# Reading an antibody interface with ribosomal protein bL12

The starting design is an antibody Fv, a pair of heavy and light variable domains, set against large ribosomal subunit protein bL12. Its loops cover a patch of target helices and the turn between them.

Target sequence: MAYDKQALIDQLGQLTIMELADLIDGLKETWGVTAAVAVSGGGAGAASPAAEEKTEFDVVLIDAGASKINVIKEIRGITGLGLKEAKDMSEKGGVLKEGVAKDEAEKMKAQLEAAGARVELK

Starting design: VH: QVQLVQSGAEVKKPGASVKVSCKASGYTSTNQARNWVRQAPGQGLEWMGWILAAQRKTDYAQKVQGRVTMTADTSTSTAYMDLRSLRSDDTAVYYCARLTREGSGKFAWVWGQGTTVTVSS VL: DIVMTQTPLSLSVTPGQPASISCKSSQSLEDEDGDNFLYWYLQKPGQPPQLLIYEGSNRASGVPDRFSGSGSGTDFTLKISRVEAEDVGIYYCMQDYDQPYTFGQGTKVEIK

In silico complex, binder last:
């Protein structure tokens, strides 16, 4: 019943990049891991290197939701514009901020979602 | 706190152009709108427009529309205001400003030190 | 455009006495949440405007408590309970409710 590291590495090396990505997602769910862990699994077999992780994101407002007043105030804080400009952006949607570091982008998304918005990081 | 540092004073002749820079201190909050306001000698304050580099958008006050171009360099956290076809009544102190949080979800502008532009023949 | 009208345009005040400056806007500066997008600034000679009051009545950090802002909608007041020599300058109200963002004409405060 000994752990066989090389046999496992060989099995993982038979996976396509898509299959390996799916496995990693499943392991994250199973283990409850929320922290980013850099895995150098690209060399585990013939599979192509894992896709490059994005370091910057655009914060995109999809929908302001039902509680527009709070979303408008968050947009004002993000963009630095006046009240009517922030209101217009809440109604039209679109990019609120470009090229945001991952941690800050996640914070902005969380703040906007707590105010009732739907937000994507692109 | 966020600080805005502007370029130095300029003396120009009528018909020339001037480009004023406004650098934010090295914080990641550089993507907010940068407003420009001017003040002629002995006069009040007049908003000229803003640039929002994050969305590649500008909006200019009607009085300067057609003569002003606002740009930004996000890598250096610097905004620029270029005013063309200068006239003697463009003599003013030019300020940049941006929004900052004042606590409790409320906001106010922080201002640069001002850049004196003198237009004389 | 939202017009900001200040009165008076000039004040000459004995030290230690109160001063009151009115700012009236041509449109309401109050949002649906009851917040007012009105600001008060003091500009001393050769300096940029310095924030006194933000969003209607909130005193900025480091501003003495002798300064207070009040009012809502279209009518706003800045009060100085006891004017001191350091309070000399030009006071402006400003709105960022809707662009163009506009300022009052200014109120010059002097010591008698």
């Amino acid at each position: 019943m000994a752990y066989d590291k090389q046999a496992l590495i060989d099995q993982l090396g038979q996976l396509t990049i898509m299959e390996l990505a799916d496995l990693i997602d499943g392991l994250k769910e199973t283990w409850g891991v929320t922290a980013a862990v850099a895995v150098s699994g690209g060399g585990a077999g013939a599979a192509s290197p894992a896709a490059e992780e994005k370091t910057e994101f655009d914060v995109v407002l999809i929908d302001a939701g039902a509680s527009k007043i709070n979303v408008i105030k968050e947009i004002r804080g993000i963009t630095g514009l006046g009240l009517k400009e922030a209101k217009d952006m809440s109604e039209k949607g679109g990019v609120l901020k470009e090229g945001v570091a991952k941690d800050e982008a996640e914070k902005m998304k969380a703040q906007l979602e707590a105010a009732g918005a739907r937000v994507e990081l692109k | 706190q966020v600080q805005l540092v502007q370029s130095g004073a300029e003396v120009k002749k009528p018909g020339a152009s001037v480009k004023v820079s406004c650098k934010a201190s090295g914080y990641t909050s550089t993507n907010q709108a940068r407003n420009w306001v001017r003040q002629a000698p002995g006069q009040g304050l007049e908003w000229m427009g803003w640039i929002l580099a994050a969305q590649r958008k500008t909006d200019y006050a009607q009085k300067v529309q057609g003569r002003v171009t606002m740009t930004a360099d996000t890598s250096t956290s610097t905004a620029y205001m270029d005013l063309r076809s200068l006239r003697s009544d463009d003599t003013a102190v030019y300020y940049c400003a941006r929004l900052t949080r004042e606590g409790s979800g409320k906001f106010a502008w922080v201002w640069g030190q001002g850049t004196t532009v003198t237009v004389s023949s | 455009d939202i017009v900001m009208t200040q009165t008076p345009l000039s004040l000459s005040v004995t030290p230690g006495q109160p001063a009151s400056i009115s700012c009236k806007s041509s449109q309401s500066l109050e949002d649906e949440d009851g917040d007012n997008f009105l600001y008060w600034y003091l500009q001393k000679p050769g300096q940029p405007p310095q924030l006194l009051i933000y969003e209607g009545s909130n005193r900025a950090s480091g501003v003495p408590d002798r300064f207070s802002g009040s009012g809502s909608g279209t009518d706003f007041t800045l009060k100085i309970s006891r004017v001191e020599a350091e309070d000399v300058g030009i006071y402006y109200c400003m709105q960022d409710y809707d662009q163009p963002y506009t300022f009052g004409q200014g109120t010059k405060v002097e010591i008698k």

Every complex described here is a computed model, and every binding outcome is a prediction rather than a measurement. Residues are numbered sequentially along each chain, without an antibody numbering scheme. Binder residues are marked heavy or light, and all others belong to the target.

The heavy chain lies across target Thr79, Gly80 and Leu81. The light chain offers acidic side chains to target Lys73 and Arg76, while its third loop follows the stretch from Gly82 to Glu85. Each round is compared with the reference, the best design up to that point.

## The loops around the target's turn

What happens when heavy glutamine 32 goes to threonine, heavy phenylalanine 107 to tryptophan and light tyrosine 97 to phenylalanine? Heavy Gln32 hydrogen-bonds to the backbone of target Gly77 and rests against Thr79 and Gly80. Heavy Phe107 covers Arg76 and Gly77, while light Tyr97 touches Leu83 and pairs backbones with Lys84.

Predicted binding is sharply reduced, and the starting design remains the reference. The model finds no reliable placement for this variant, so there are no contacts to interpret, and no single change can be blamed.

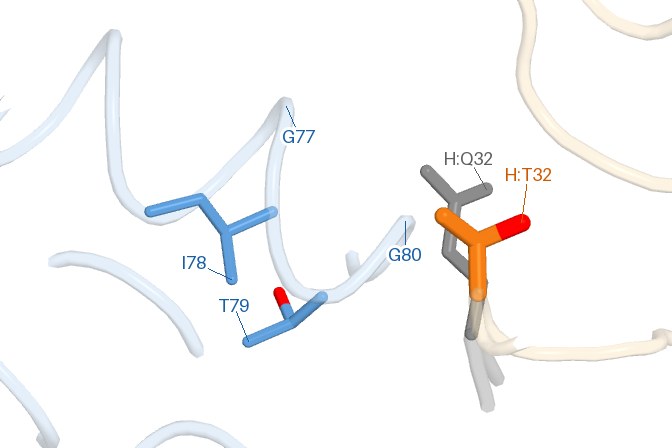
Heavy glutamine 32 to threonine is shown with the old side chain in gray, the new one in orange, and target Gly77 through Gly80 in blue. Dashes in these pictures mark polar contacts in a single prediction; the description keeps to bonds found in a majority of the models.

How does the light chain take glutamate 32 to aspartate, glycine 56 to alanine and glutamine 99 to asparagine? Light Glu32 lies against target Ile69 and light Gln99 against Glu85, while light Gly56 has no lasting contact.

Together they improve predicted binding, and all three carry forward. Light Asp32 forms a salt bridge with target Lys87, light Asn99 hydrogen-bonds to Glu85, and light Ala56 remains unengaged. Elsewhere, light Glu55 loses its salt bridge with Arg76, and heavy Asp59 comes near the similarly charged Glu85. The shorter side chains may position their polar groups well enough to outweigh these costs, though the credit cannot be divided.

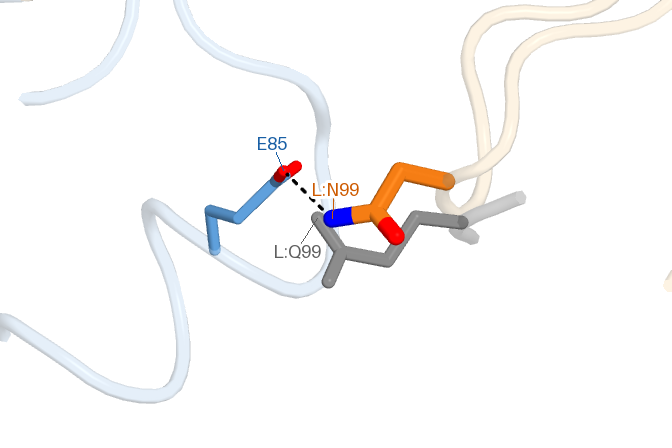
Light glutamine 99 to asparagine appears beside target Glu85.

## The heavy chain's first and third loops

What does heavy glutamine 32 to proline do? The glutamine still hydrogen-bonds to the backbone of target Gly77 and touches Thr79 and Gly80.

Predicted binding is improved, and the proline joins the reference. It only grazes Gly77 through Gly80, but backbone hydrogen bonds appear between heavy Ala54 and target Glu98, and between light Tyr97 and target Leu83. Proline restricts backbone motion, so it may favor a loop shape that seats this version of the antibody better.

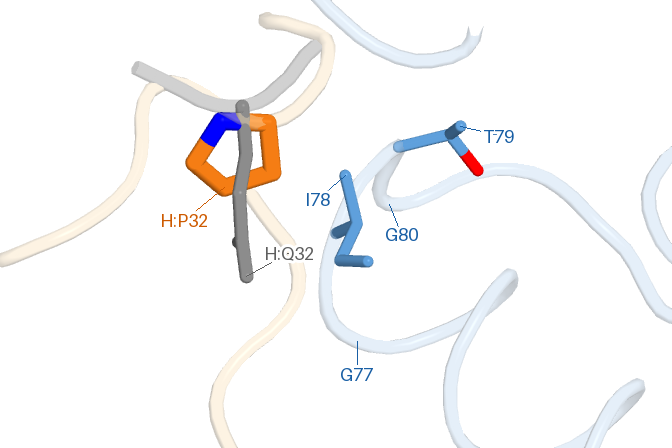
Heavy glutamine 32 to proline is drawn with target Gly77, Ile78, Thr79 and Gly80.

Heavy Leu99 rests against target Arg76 and Gly80. What follows from changing this leucine 99 to glutamine?

The round leaves predicted binding unchanged, so leucine stays. Glutamine keeps the Gly80 contact and gives up Arg76, which suggests that this bit of packing contributes little or is offset by shifts elsewhere.

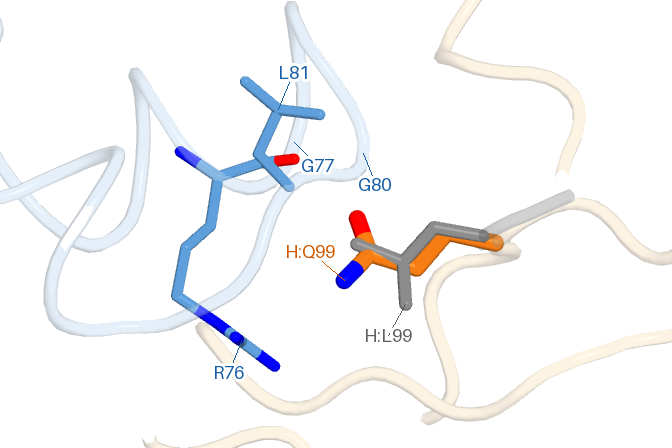
Heavy leucine 99 to glutamine is shown among target Arg76, Gly77, Gly80 and Leu81.

What about heavy asparagine 31 to aspartate, at a position that now only brushes target Ile78 and Lys97?

Here predicted binding is improved, and the change is kept. The aspartate touches the same residues just as lightly, while neighboring heavy Thr30 settles against Ile78. A negative charge near Lys97 may supply longer-range attraction, although no salt bridge appears.

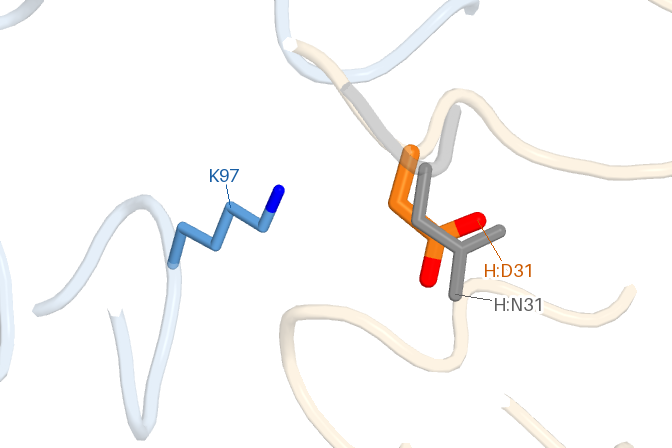
Heavy asparagine 31 to aspartate appears with target Lys97.

## The light chain's third loop

Light Asp96 forms a salt bridge with target Arg76 and a backbone hydrogen bond with Leu83. How does a change of aspartate 96 to isoleucine fare?

Predicted binding is reduced, and the reference stands. The backbone bond survives, but the salt bridge goes, as does the hydrogen bond from light Tyr39 to Arg76. A hydrocarbon side chain probably leaves the arginine's charge poorly satisfied.

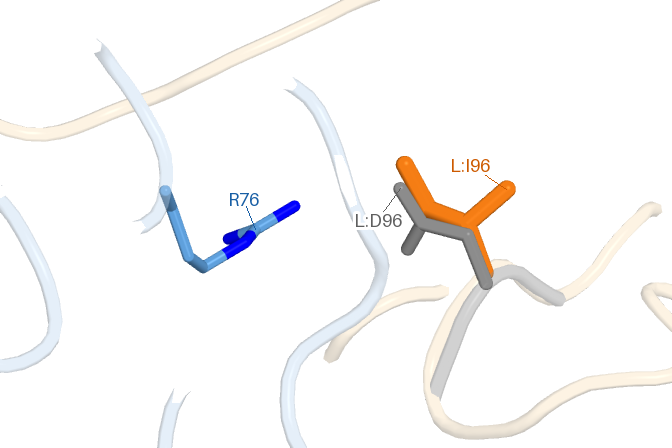
Light aspartate 96 to isoleucine is drawn beside target Arg76.

And what of light aspartate 96 to phenylalanine, starting from the same links to target Arg76 and Leu83?

This also reduces predicted binding, so aspartate remains. The ring leans on target Leu81 and Gly82, but the position's salt bridge and backbone bond are lost. Light Glu55 regains its bridge to Arg76, apparently without making up the difference. Both replacements point to a preference for negative charge at light position 96.

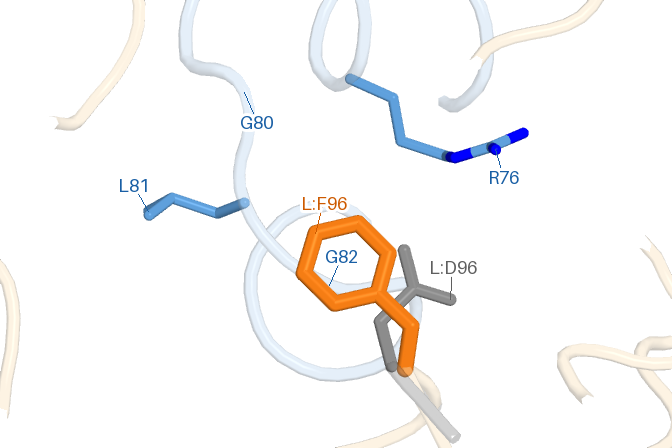
Light aspartate 96 to phenylalanine is shown with target Arg76, Gly80, Leu81 and Gly82.

Light Asn99 both touches and hydrogen-bonds to target Glu85. What comes of changing asparagine 99 to serine?

The result is reduced predicted binding, and asparagine is retained. Serine still hydrogen-bonds to Glu85 but no longer packs against it. Heavy Trp50 loses its own bond to Glu85, and light Asp98 sits close to that like charge. Asparagine may have the right reach to organize this polar cluster.

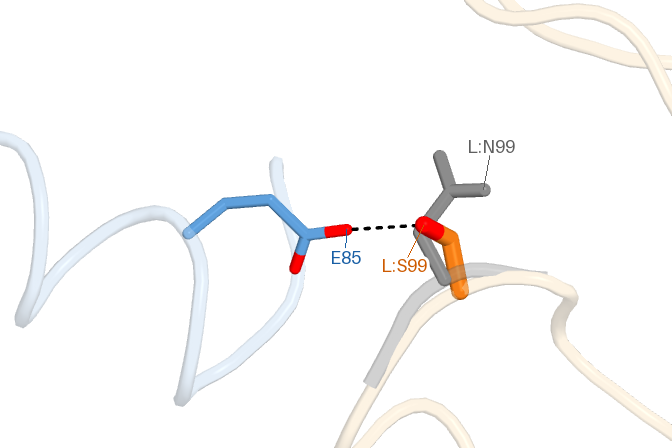
Light asparagine 99 to serine appears next to target Glu85.

## The flanks of the interface

How does the design respond to heavy proline 32 to alanine, where the proline just skims target Gly77 through Gly80?

Predicted binding is greatly reduced, and proline stays. Alanine makes faint contact with Ile78 through Gly80, while heavy Thr30 leaves Ile78, heavy Ala54 loses its backbone bond to Glu98, and heavy Gln55 stops packing against Leu96. In this reference, proline seems to support contacts beyond its own.

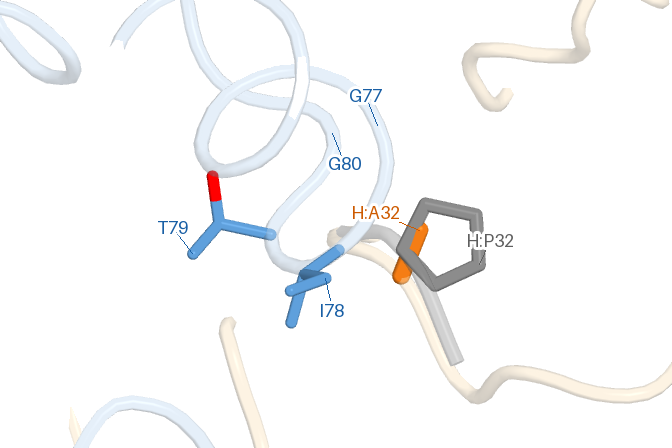
Heavy proline 32 to alanine is drawn against target Gly77 through Gly80.

What if heavy glutamine 55 goes to isoleucine and light phenylalanine 37 to methionine? Heavy Gln55 touches target Met89 and Leu96 and hydrogen-bonds to the backbones of Val95 and Leu96. Light Phe37 lies against Arg76 and Leu83.

The pair improves predicted binding and enters the reference. Heavy Ile55 nestles against Val95 and Leu96, light Met37 keeps the Leu83 contact, and light Asp33 gains packing against Lys73. Nonpolar contact may suit Val95 and Leu96 better than hydrogen bonds that compete with water, but neither change is tested alone.

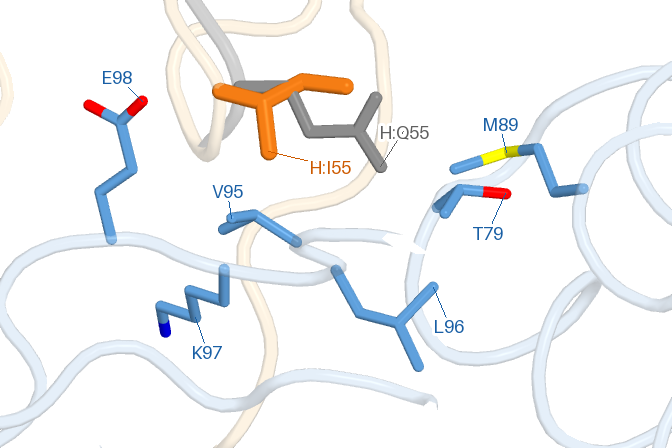
Heavy glutamine 55 to isoleucine is shown with target Thr79, Met89 and Val95 through Glu98.

What results from heavy serine 29 to phenylalanine together with heavy proline 32 to alanine? The serine has glancing contact with target Lys97, Glu104 and Met108, as the proline does with Gly77 through Gly80.

Predicted binding is essentially unchanged, and neither change is kept. Heavy Phe29 rests on Lys97, heavy Ala32 hardly reaches the target, and heavy Asp31 gains a salt bridge with Lys97. This round alone cannot tell us whether phenylalanine compensates for alanine or alanine has become tolerable.

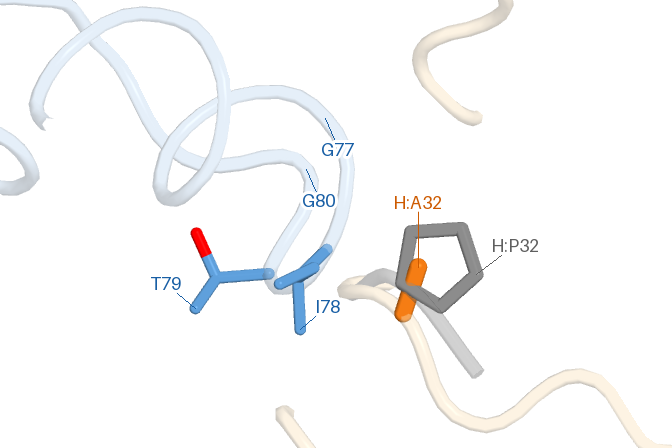
Heavy proline 32 to alanine appears alongside target Gly77, Ile78, Thr79 and Gly80.

What, then, does heavy proline 32 to alanine do alone in this reference, where proline still grazes target Gly77 through Gly80?

Again predicted binding is unchanged, and proline remains. Alanine brushes Ile78 through Gly80, and the bridge from heavy Asp31 to Lys97 appears without the phenylalanine. The same change was very costly before heavy Ile55 and light Met37 arrived, so that pair may make the interface less dependent on a stiff loop.

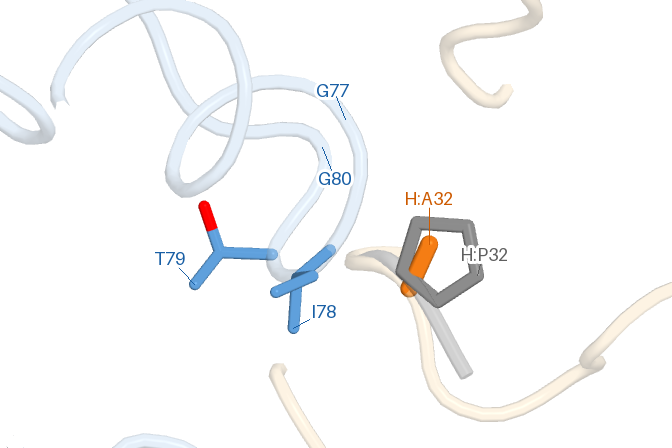
Target Gly77 through Gly80 are shown with the change of heavy proline 32 to alanine.

## The heavy chain's third loop along the helix

Heavy Arg101 forms a salt bridge with target Glu74. What is the effect of changing arginine 101 to serine?

Predicted binding stays about the same, and the reference keeps arginine. Serine has no lasting target contact, while heavy Ser29 and heavy Ile55 pick up contacts with Lys97. Either the bridge adds little or these gains balance its loss.

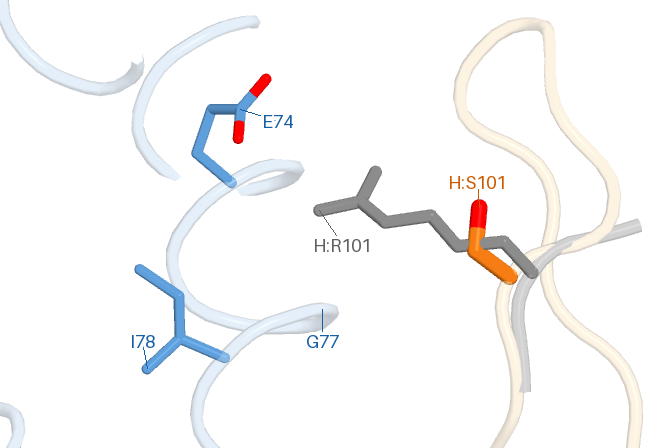
Heavy arginine 101 to serine is drawn with target Glu74, Gly77 and Ile78.

How does heavy leucine 99 to glutamine behave in the present reference, with leucine still against target Arg76 and Gly80?

It leaves predicted binding unchanged and is not adopted. Glutamine touches only Gly80. Heavy Arg101 loses its bridge to Glu74 and light Tyr39 its bond to Arg76, perhaps offset by new packing of heavy Trp50 against Glu85 and heavy Ile55 against Lys97.

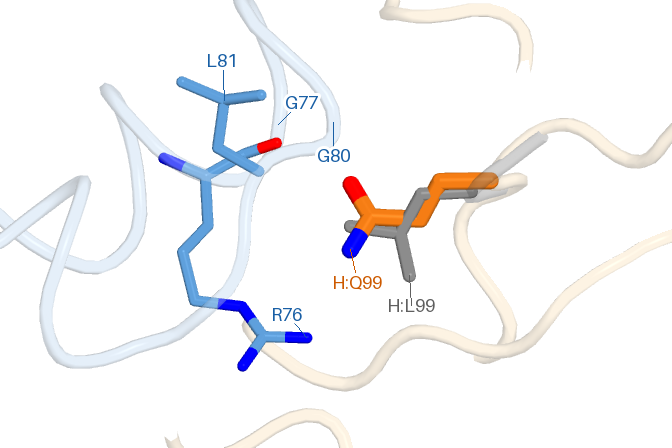
Heavy leucine 99 to glutamine appears with target Arg76, Gly77, Gly80 and Leu81.

## The whole interface

The best design is the reference established by heavy Ile55 and light Met37. It also carries heavy Asp31 and Pro32, and light Asp32, Ala56 and Asn99. Its predicted binding is greatly improved over the start, and its interface is modeled with confidence.

Final design: VH: QVQLVQSGAEVKKPGASVKVSCKASGYTSTDPARNWVRQAPGQGLEWMGWILAAIRKTDYAQKVQGRVTMTADTSTSTAYMDLRSLRSDDTAVYYCARLTREGSGKFAWVWGQGTTVTVSS VL: DIVMTQTPLSLSVTPGQPASISCKSSQSLEDDDGDNMLYWYLQKPGQPPQLLIYEASNRASGVPDRFSGSGSGTDFTLKISRVEAEDVGIYYCMQDYDNPYTFGQGTKVEIK

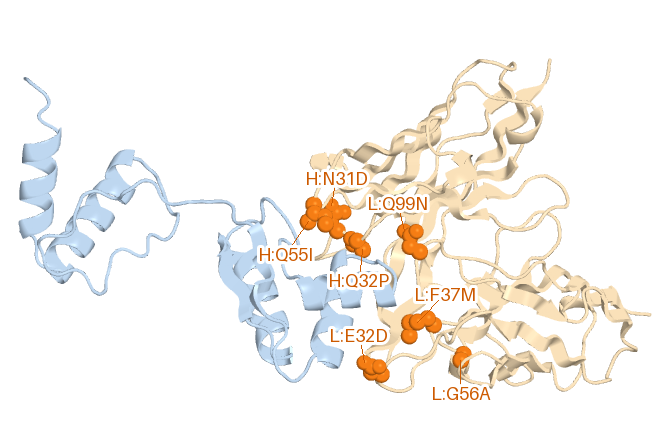
The final complex is shown with the target in pale blue, the binder in pale orange, and side chains that differ from the start as orange spheres.

The predictions favor acidic side chains facing the target's basic helix, most clearly light Asp96 at Arg76. Light Asp33 and Asp35 likewise pair with Lys73, though neither is varied. Heavy Ala33 and Ala54 and light Asp96 and Tyr97 hold the target backbone to backbone, and light Asn99 meets Glu85 alongside light Tyr101 and heavy Trp50.

On the flanks, the favored design places an acid at heavy 31 near Lys97, nonpolar heavy Ile55 against Val95 and Leu96, and light Met37 against Leu83. Proline is the most dependable residue tried at heavy 32, although its advantage depends on the surrounding sequence. Heavy positions 99 and 101 tolerate the polar replacements tried.

The predictions argue against hydrophobic side chains at light 96, serine at light 99, and the combination of heavy Thr32, heavy Trp107 and light Phe97.